The surface this nanobody covers is a strand-rich face of a (S)-ureidoglycine aminohydrolase cupin domain-containing protein, crowded with aromatic side chains and edged with polar ones. The chain shown may be only one domain of that protein.

Target sequence: MVARRTRSQVQVQASSAKAAMKIVVQRNPAEDVLKAKGVRSWPTWGCGVSKFPWTYQENETCYVLEGDVIVTPNGGEPVQIKAGDMATFPAGMSCTWDVKAPINKHYNFH

Starting nanobody sequence: QVQLVESGGGLVQAEGSLRLSCLVSGDLHPMYILGWYRQAPGKQREFVARIVHGSDKRYADSVRGRFTISKDNSKKTLYLQMGSLQPEDTAVYYCRLQRWEVYWGQGTQVTVSS

In silico complex, binder last:
């Protein structure tokens, strides 16, 4: 008789959640931007070519020193992030990391 | 699947020391956050310490300077070295792993007598 949820209701909820969970990328920010945020004092992390899921429990801003990754939010469009890019990932976002070249990045949770 | 097993809890006198261990079984791959949380009677579970991505260590203000978190990758074991223990540190201590899902251990009791 009654389905728990209709397709339209599911699509509306997914659109609202997706609209709130966007990766923000700044390509090749100037050194003044990095200095103002203290980026080069943040810890670093990296890994080799790999593909894995992830869920952000906090916001993260990172600055990629080396590498190339495609990060795809669940239900969203893939975002390429490469050396020289700064990216901010919102808390609550589930995604897939597809590391295309070994990555090394500064990162900061906020 | 990942399992977390805590050990090393017990009864200790104030100003004493204790070392907790958390054995991590299963495949850990490249991004993860491992940490310790605790829950005292009648209180909500609270953050104690964590290692982000295997190296970046963070501590709650209440334990900074007294507790040290570390990980031995060869033994797949997360540690919490607790020093200068006070009765207020009495709690069940839980190991927590965050990846795309969150995993908890079953906890180990720490009791600090005055």
């Amino acid at each position: 008789m009654v389905a728990r949820r209709t397709r339209s209701q599911v699509q509306v909820q997914a659109s609202s959640a997706k609209a709130a969970m966007k990766i923000v990328v700044q390509r090749n920010p100037a050194e003044d931007v990095l200095k103002a945020k203290g980026v080069r004092s943040w810890p670093t992390w990296g890994c080799g070519v790999s593909k894995f899921p992830w869920t952000y429990q906090e916001n993260e801003t990172c600055y990629v020193l080396e590498g190339d990754v495609i990060v795809t939010p669940n239900g969203g469009e893939p975002v390429q992030i490469k050396a020289g890019d700064m990216a901010t990932f919102p808390a609550g976002m589930s995604c897939t990391w597809d590391v295309k070249a070994p990555i090394n990045k500064h990162y900061n949770f906020h | 699947q990942v399992q977390l097993v805590e050990s090393g809890g017990g009864l200790v006198q104030a100003e004493g020391s204790l070392r907790l261990s958390c054995l991590v079984s299963g495949d850990l791959h490249p991004m993860y956050i491992l940490g310790w949380y605790r829950q005292a009677p009648g209180k909500q579970r609270e953050f104690v310490a964590r290692i982000v991505h295997g190296s970046d260590k963070r501590y709650a203000d209440s334990v900074r300077g007294r507790f040290t978190i570390s990980k031995d990758n060869s033994k797949k074991t997360l540690y919490l070295q607790m020093g200068s223990l006070q009765p207020e540190d009495t709690a069940v201590y839980y190991c927590r792993l965050q990846r795309w899902e969150v995993y908890w251990g079953q906890g180990t009791q720490v009791t600090v007598s005055s």

Both chains are numbered sequentially from their first residue, so the nanobody numbers follow no antibody scheme. Structures and binding outcomes alike come from a structure prediction model and its interface scoring; nothing here is measured.

In the starting model, all three binder loops reach the target. From CDR1, Met31 lies among the target's Trp45, Phe52, Trp54 and Trp97, while Pro30 covers Cys47 and its backbone hydrogen-bonds to Trp45. Ile33 rests on Phe109. From CDR2, Arg50 forms a salt bridge with the target's Glu58, Val52 and His53 cover Tyr107 and neighboring aromatics, and Asp56 sits against Pro43 while hydrogen-bonding to Tyr107. From CDR3, Gln98 lies on Gln57, and Trp100 covers Pro53 and Trp54, with its backbone hydrogen-bonded to Thr55. Each mutant below changes one binder residue of the template, the best design so far.

Looking at histidine 29 to serine, the predicted binding verdict is favorable, by a large margin. Position 29 is in CDR1, at the rim of the contact area. The histidine only grazes the target's Ser50, and the serine has an equally light touch on Phe52. Elsewhere, the binder's Gln98 now also rests on Trp54. A likely reason is that a small side chain crowds this rim less, though such slight contacts hardly account for so large a gain. The edit enters the template.

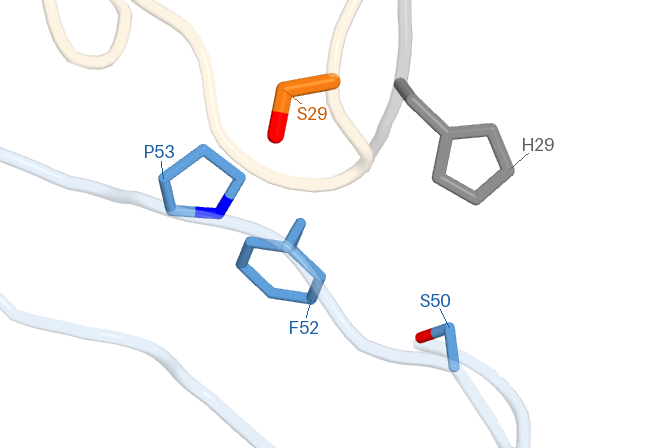
Histidine 29 to serine, with the old side chain in gray, the new one in orange and the target's Ser50, Phe52 and Pro53 in blue. Only one of the repeated predictions is pictured each time, with dashes for its possible hydrogen bonds; the text counts only contacts that most of the models share.

Proline 30 to tryptophan is worth a look, because it is predicted to impair binding to the target severely. In the template, this CDR1 proline nestles against the target's Cys47 and Phe52, and its backbone hydrogen-bonds to Trp45. The model cannot place the tryptophan reliably, so none of those contacts can be counted on. The much larger ring system probably does not fit where the compact proline did. The template keeps proline.

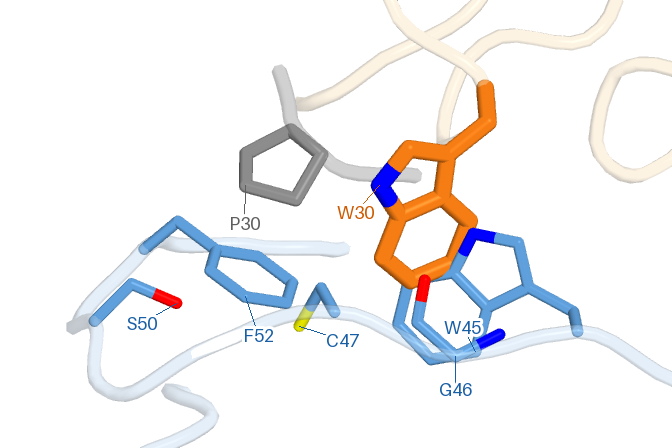
Proline 30 to tryptophan, laid onto the earlier design's pose, with the target's Trp45, Gly46, Cys47, Ser50 and Phe52.

Valine 102 to alanine: predicted binding deteriorates sharply versus the template. Valine 102, late in CDR3, makes only a marginal contact with the target's Gln57, and the shorter alanine makes no lasting one. The binder's Gln98 also loses its hold on Trp54, while Asp56 gains packing against Tyr107. Losing side-chain bulk may unsettle the loop, but the contacts alone do not explain a fall this large. Valine stays.

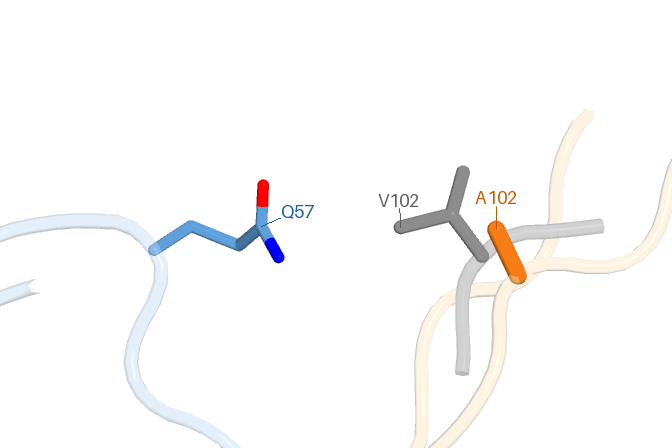
Valine 102 to alanine, with the target's Gln57.

In this model, isoleucine 33 to serine appears to leave the binder much worse at binding the target. The isoleucine, in CDR1, lies against the target's Trp54 and Phe109, a greasy side chain on two aromatic rings. The serine has no dependable position in the prediction. It is small and polar, so it probably cannot replace that hydrophobic cover. The edit is dropped.

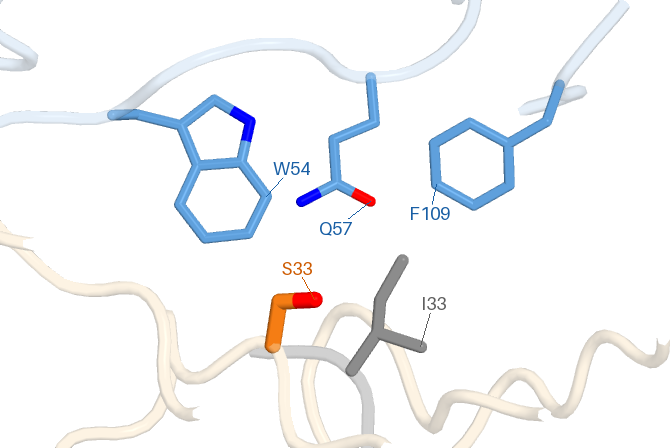
Isoleucine 33 to serine, with the target's Trp54, Gln57 and Phe109.

Looking at tryptophan 100 to tyrosine, the predicted binding verdict is favorable, a plain improvement. This CDR3 residue covers the target's Pro53 and Trp54 before and after the edit, and its backbone keeps the hydrogen bond to Thr55. The tyrosine adds packing on Ser94 and a hydrogen bond to Asn74, and the neighboring Arg99 of the binder now lies on Trp54. Tyrosine probably suits this spot because it pairs an aromatic ring with a polar hydroxyl where the target offers both kinds of partner. The template now carries serine 29 and tyrosine 100.

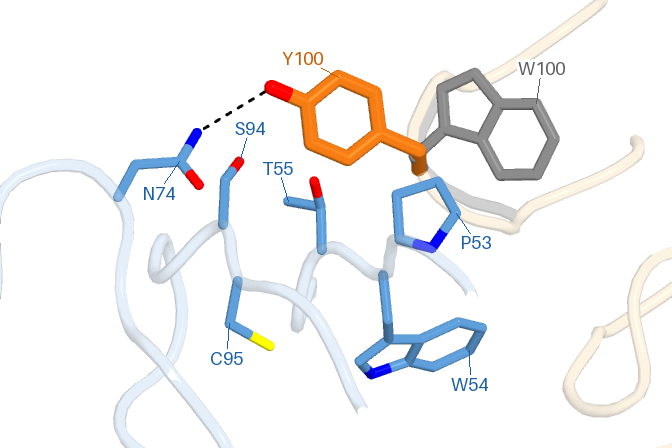
Tryptophan 100 to tyrosine, with the target's Pro53, Trp54, Thr55, Asn74, Ser94 and Cys95.

Serine 29 to proline is worth a look, because it isn't predicted to move binding to the target noticeably. The CDR1 serine lightly touches the target's Phe52 and Pro53; the proline settles more firmly on Phe52. At the same time, the binder's Arg99 gives up its packing on Trp54. Proline is still compact, which may be why the rim tolerates it. With no clear gain, serine remains in the template.

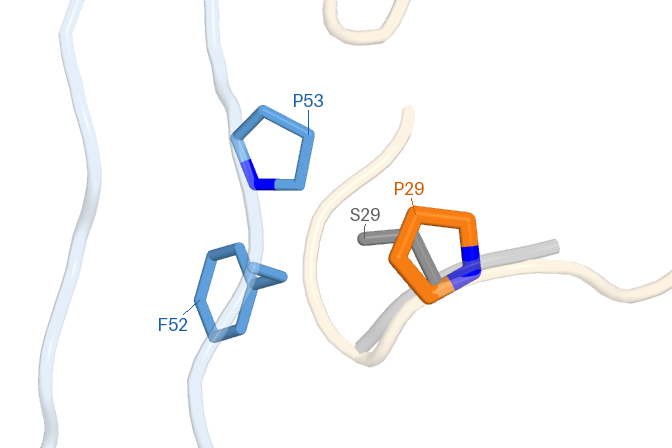
Serine 29 to proline, with the target's Phe52 and Pro53.

Proline 30 to methionine: predicted binding deteriorates sharply versus the template. The proline again covers the target's Cys47 and Phe52 at the start. Methionine is also hydrophobic, yet the model gives it no trustworthy placement. Greasiness alone therefore seems insufficient here; proline's rigid ring, which a flexible methionine lacks, may be what matters. The proline is kept.

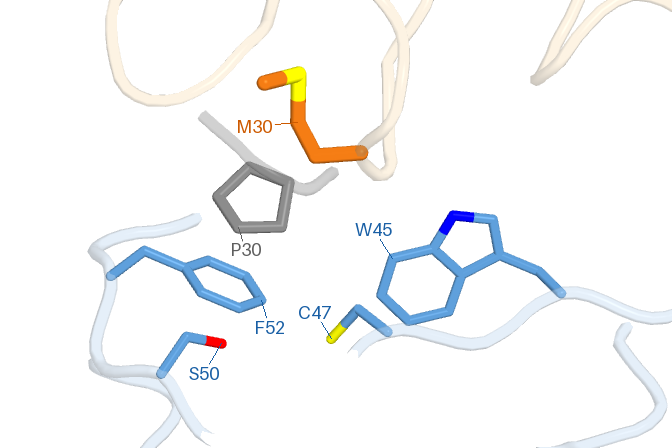
Proline 30 to methionine, with the target's Trp45, Cys47, Ser50 and Phe52.

In this model, arginine 99 to threonine appears to leave the binder no better or worse at binding the target. In the template, this CDR3 arginine lays its side chain on the target's Trp54, while its backbone hydrogen-bonds with the backbone of Thr55. Threonine is too short to keep the first contact but retains the second. The backbone link probably matters more here than the long charged side chain. The template is unchanged.

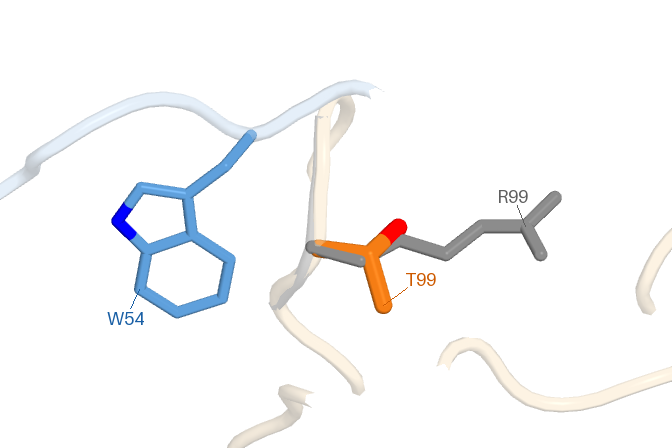
Arginine 99 to threonine, with the target's Trp54.

Looking at glutamate 101 to leucine, the predicted binding verdict is neutral. Position 101 is in CDR3, but neither the charged glutamate nor the hydrophobic leucine settles against any target residue. A side chain that makes no lasting contact probably has little direct say in binding, which would fit the flat result despite such a large change in character. Glutamate stays.

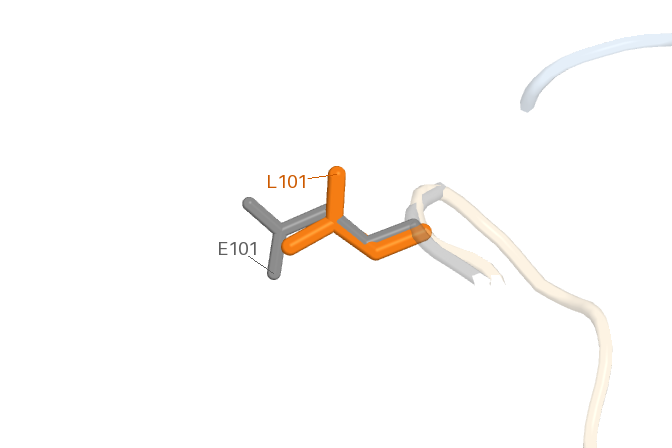
Glutamate 101 to leucine, where no target residue is close enough to be drawn.

Serine 29 to isoleucine is worth a look, because it is predicted to impair binding to the target severely. The serine's light touch on the target's Phe52 and Pro53 gives way to an isoleucine that the model cannot position with any certainty. Isoleucine is bulkier than serine or proline, and the rim of CDR1 probably has little room for it, even with an aromatic neighbor on the target. Serine is retained.

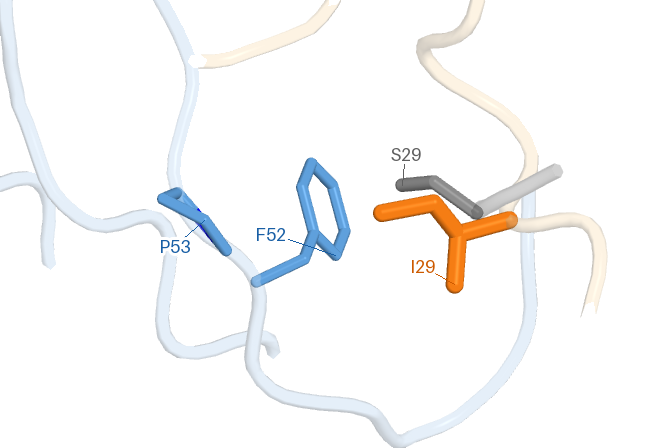
Serine 29 to isoleucine, with the target's Phe52 and Pro53.

Valine 52 to isoleucine: predicted binding holds steady versus the template. This CDR2 residue lies against the target's Tyr107 and Phe109, and the isoleucine covers the same pair. The two side chains are alike in shape and greasiness, so the slightly larger one probably does the same job without reaching anything new. Valine stays in the template.

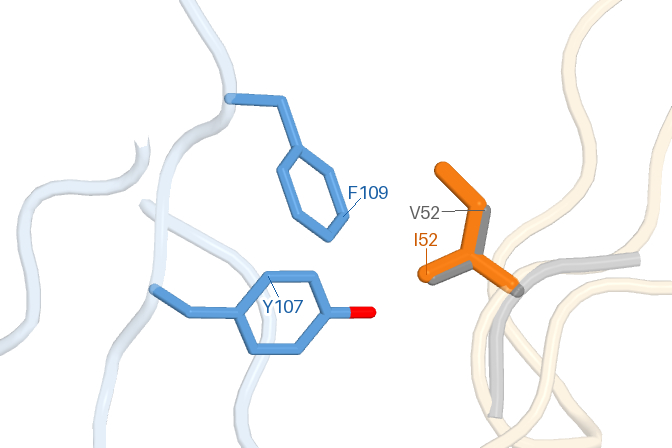
Valine 52 to isoleucine, with the target's Tyr107 and Phe109.

In this model, arginine 58 to glutamine appears to leave the binder no better or worse at binding the target. Arginine 58, at the edge of CDR2, has only a fleeting contact with the target's Pro43, and the shorter, uncharged glutamine has none that lasts. The binder's Asp56 also loses its hydrogen bond to Tyr107, yet the prediction barely registers it. The arginine's charge probably finds no partner here worth keeping. The edit is not adopted.

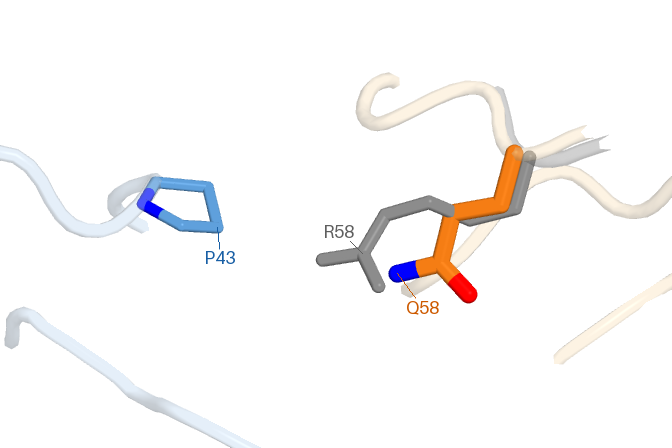
Arginine 58 to glutamine, with the target's Pro43.

Looking at arginine 99 to alanine, the predicted binding verdict is neutral. As with threonine, the packing on the target's Trp54 goes and the backbone hydrogen bond with Thr55 remains. The binder's Ser29 now sits more closely on Phe52. Even a minimal side chain is tolerated, which supports the inference that the backbone does most of the useful work at this CDR3 position. Arginine remains in the template.

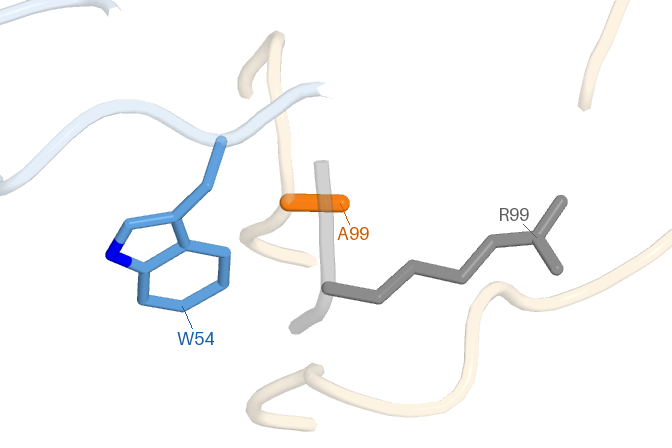
Arginine 99 to alanine, with the target's Trp54.

Proline 30 to alanine is worth a look, because it is predicted to impair binding to the target severely. Here the CDR1 side chain shrinks, and the contacts with the target's Cys47 and Phe52 are no longer secure, since the alanine's placement is itself in doubt. Larger, flexible and smaller replacements have now all failed in the model, so proline's own compact, rigid shape is the likeliest common reason. The template holds on to it.

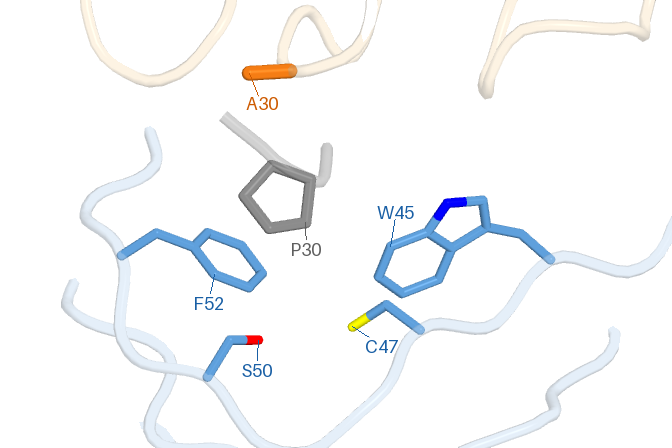
Proline 30 to alanine, laid onto the earlier design's pose, with the target's Trp45, Cys47, Ser50 and Phe52.

Methionine 31 to serine: predicted binding deteriorates sharply versus the template. In CDR1, the methionine is surrounded by the target's Trp45, Phe52, Trp54 and Trp97. The serine gets no reliable position among them. A short polar side chain probably cannot fill a space lined by aromatic rings as a long hydrophobic one does. Methionine is kept.

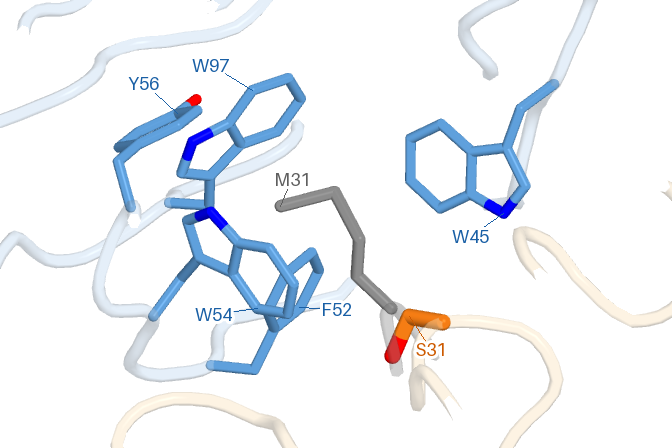
Methionine 31 to serine, laid onto the earlier design's pose, with the target's Trp45, Phe52, Trp54, Tyr56 and Trp97.

In this model, tyrosine 100 to arginine appears to leave the binder plainly worse at binding the target. The CDR3 arginine keeps contact with the target's Pro53, and its backbone still hydrogen-bonds to Thr55. Gone are the packing on Trp54 and Ser94 and the hydrogen bond to Asn74. A flexible, charged chain is probably a poor stand-in for an aromatic ring on this surface. The template keeps tyrosine.

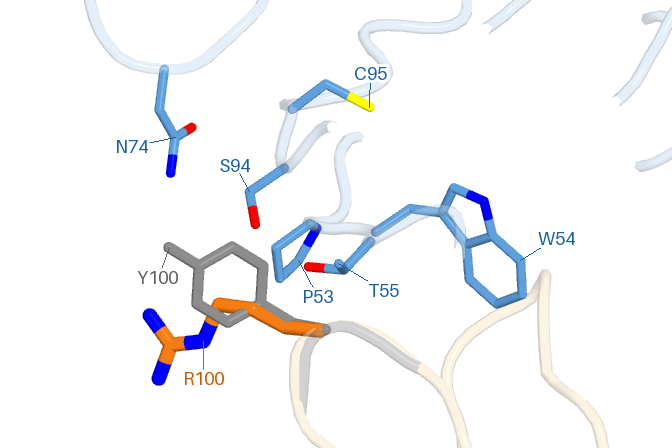
Tyrosine 100 to arginine, with the target's Pro53, Trp54, Thr55, Asn74, Ser94 and Cys95.

The overall best design is therefore the starting nanobody with serine at 29 and tyrosine at 100, predicted to bind far better than the start.

Final nanobody sequence: QVQLVESGGGLVQAEGSLRLSCLVSGDLSPMYILGWYRQAPGKQREFVARIVHGSDKRYADSVRGRFTISKDNSKKTLYLQMGSLQPEDTAVYYCRLQRYEVYWGQGTQVTVSS

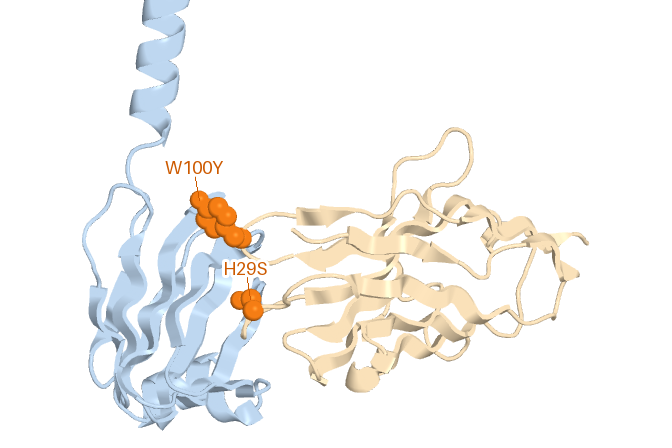
The whole final complex, with the target in pale blue, the binder in pale orange and the side chains that differ from the start as orange spheres.

What this target wants, as far as the predictions show, is a hydrophobic CDR1 set into its aromatic face. They favor proline at 30, against Cys47 and Phe52; a long hydrophobic side chain such as methionine at 31, among the tryptophans; and a greasy one such as isoleucine at 33, over Trp54 and Phe109. Serine fails at both 31 and 33, and nothing tried replaces proline 30. At 29, the predictions favor something compact: serine or proline rather than histidine or isoleucine.

In CDR3, position 100 calls for an aromatic side chain, with tyrosine favored over tryptophan and arginine best avoided. Position 99 appears to serve mainly through its backbone, so its side chain is open to change, as is the one at 101. Valine 102 is better left alone than cut to alanine, although the reason is unclear. In CDR2, valine and isoleucine serve equally at 52, against Tyr107 and Phe109, and arginine 58 looks dispensable. Arg50, facing the acidic Glu58, along with His53, Asp56 and Gln98, also makes contacts in the final model, but no edit tests these residues, so keeping them is a cautious choice rather than a demonstrated need.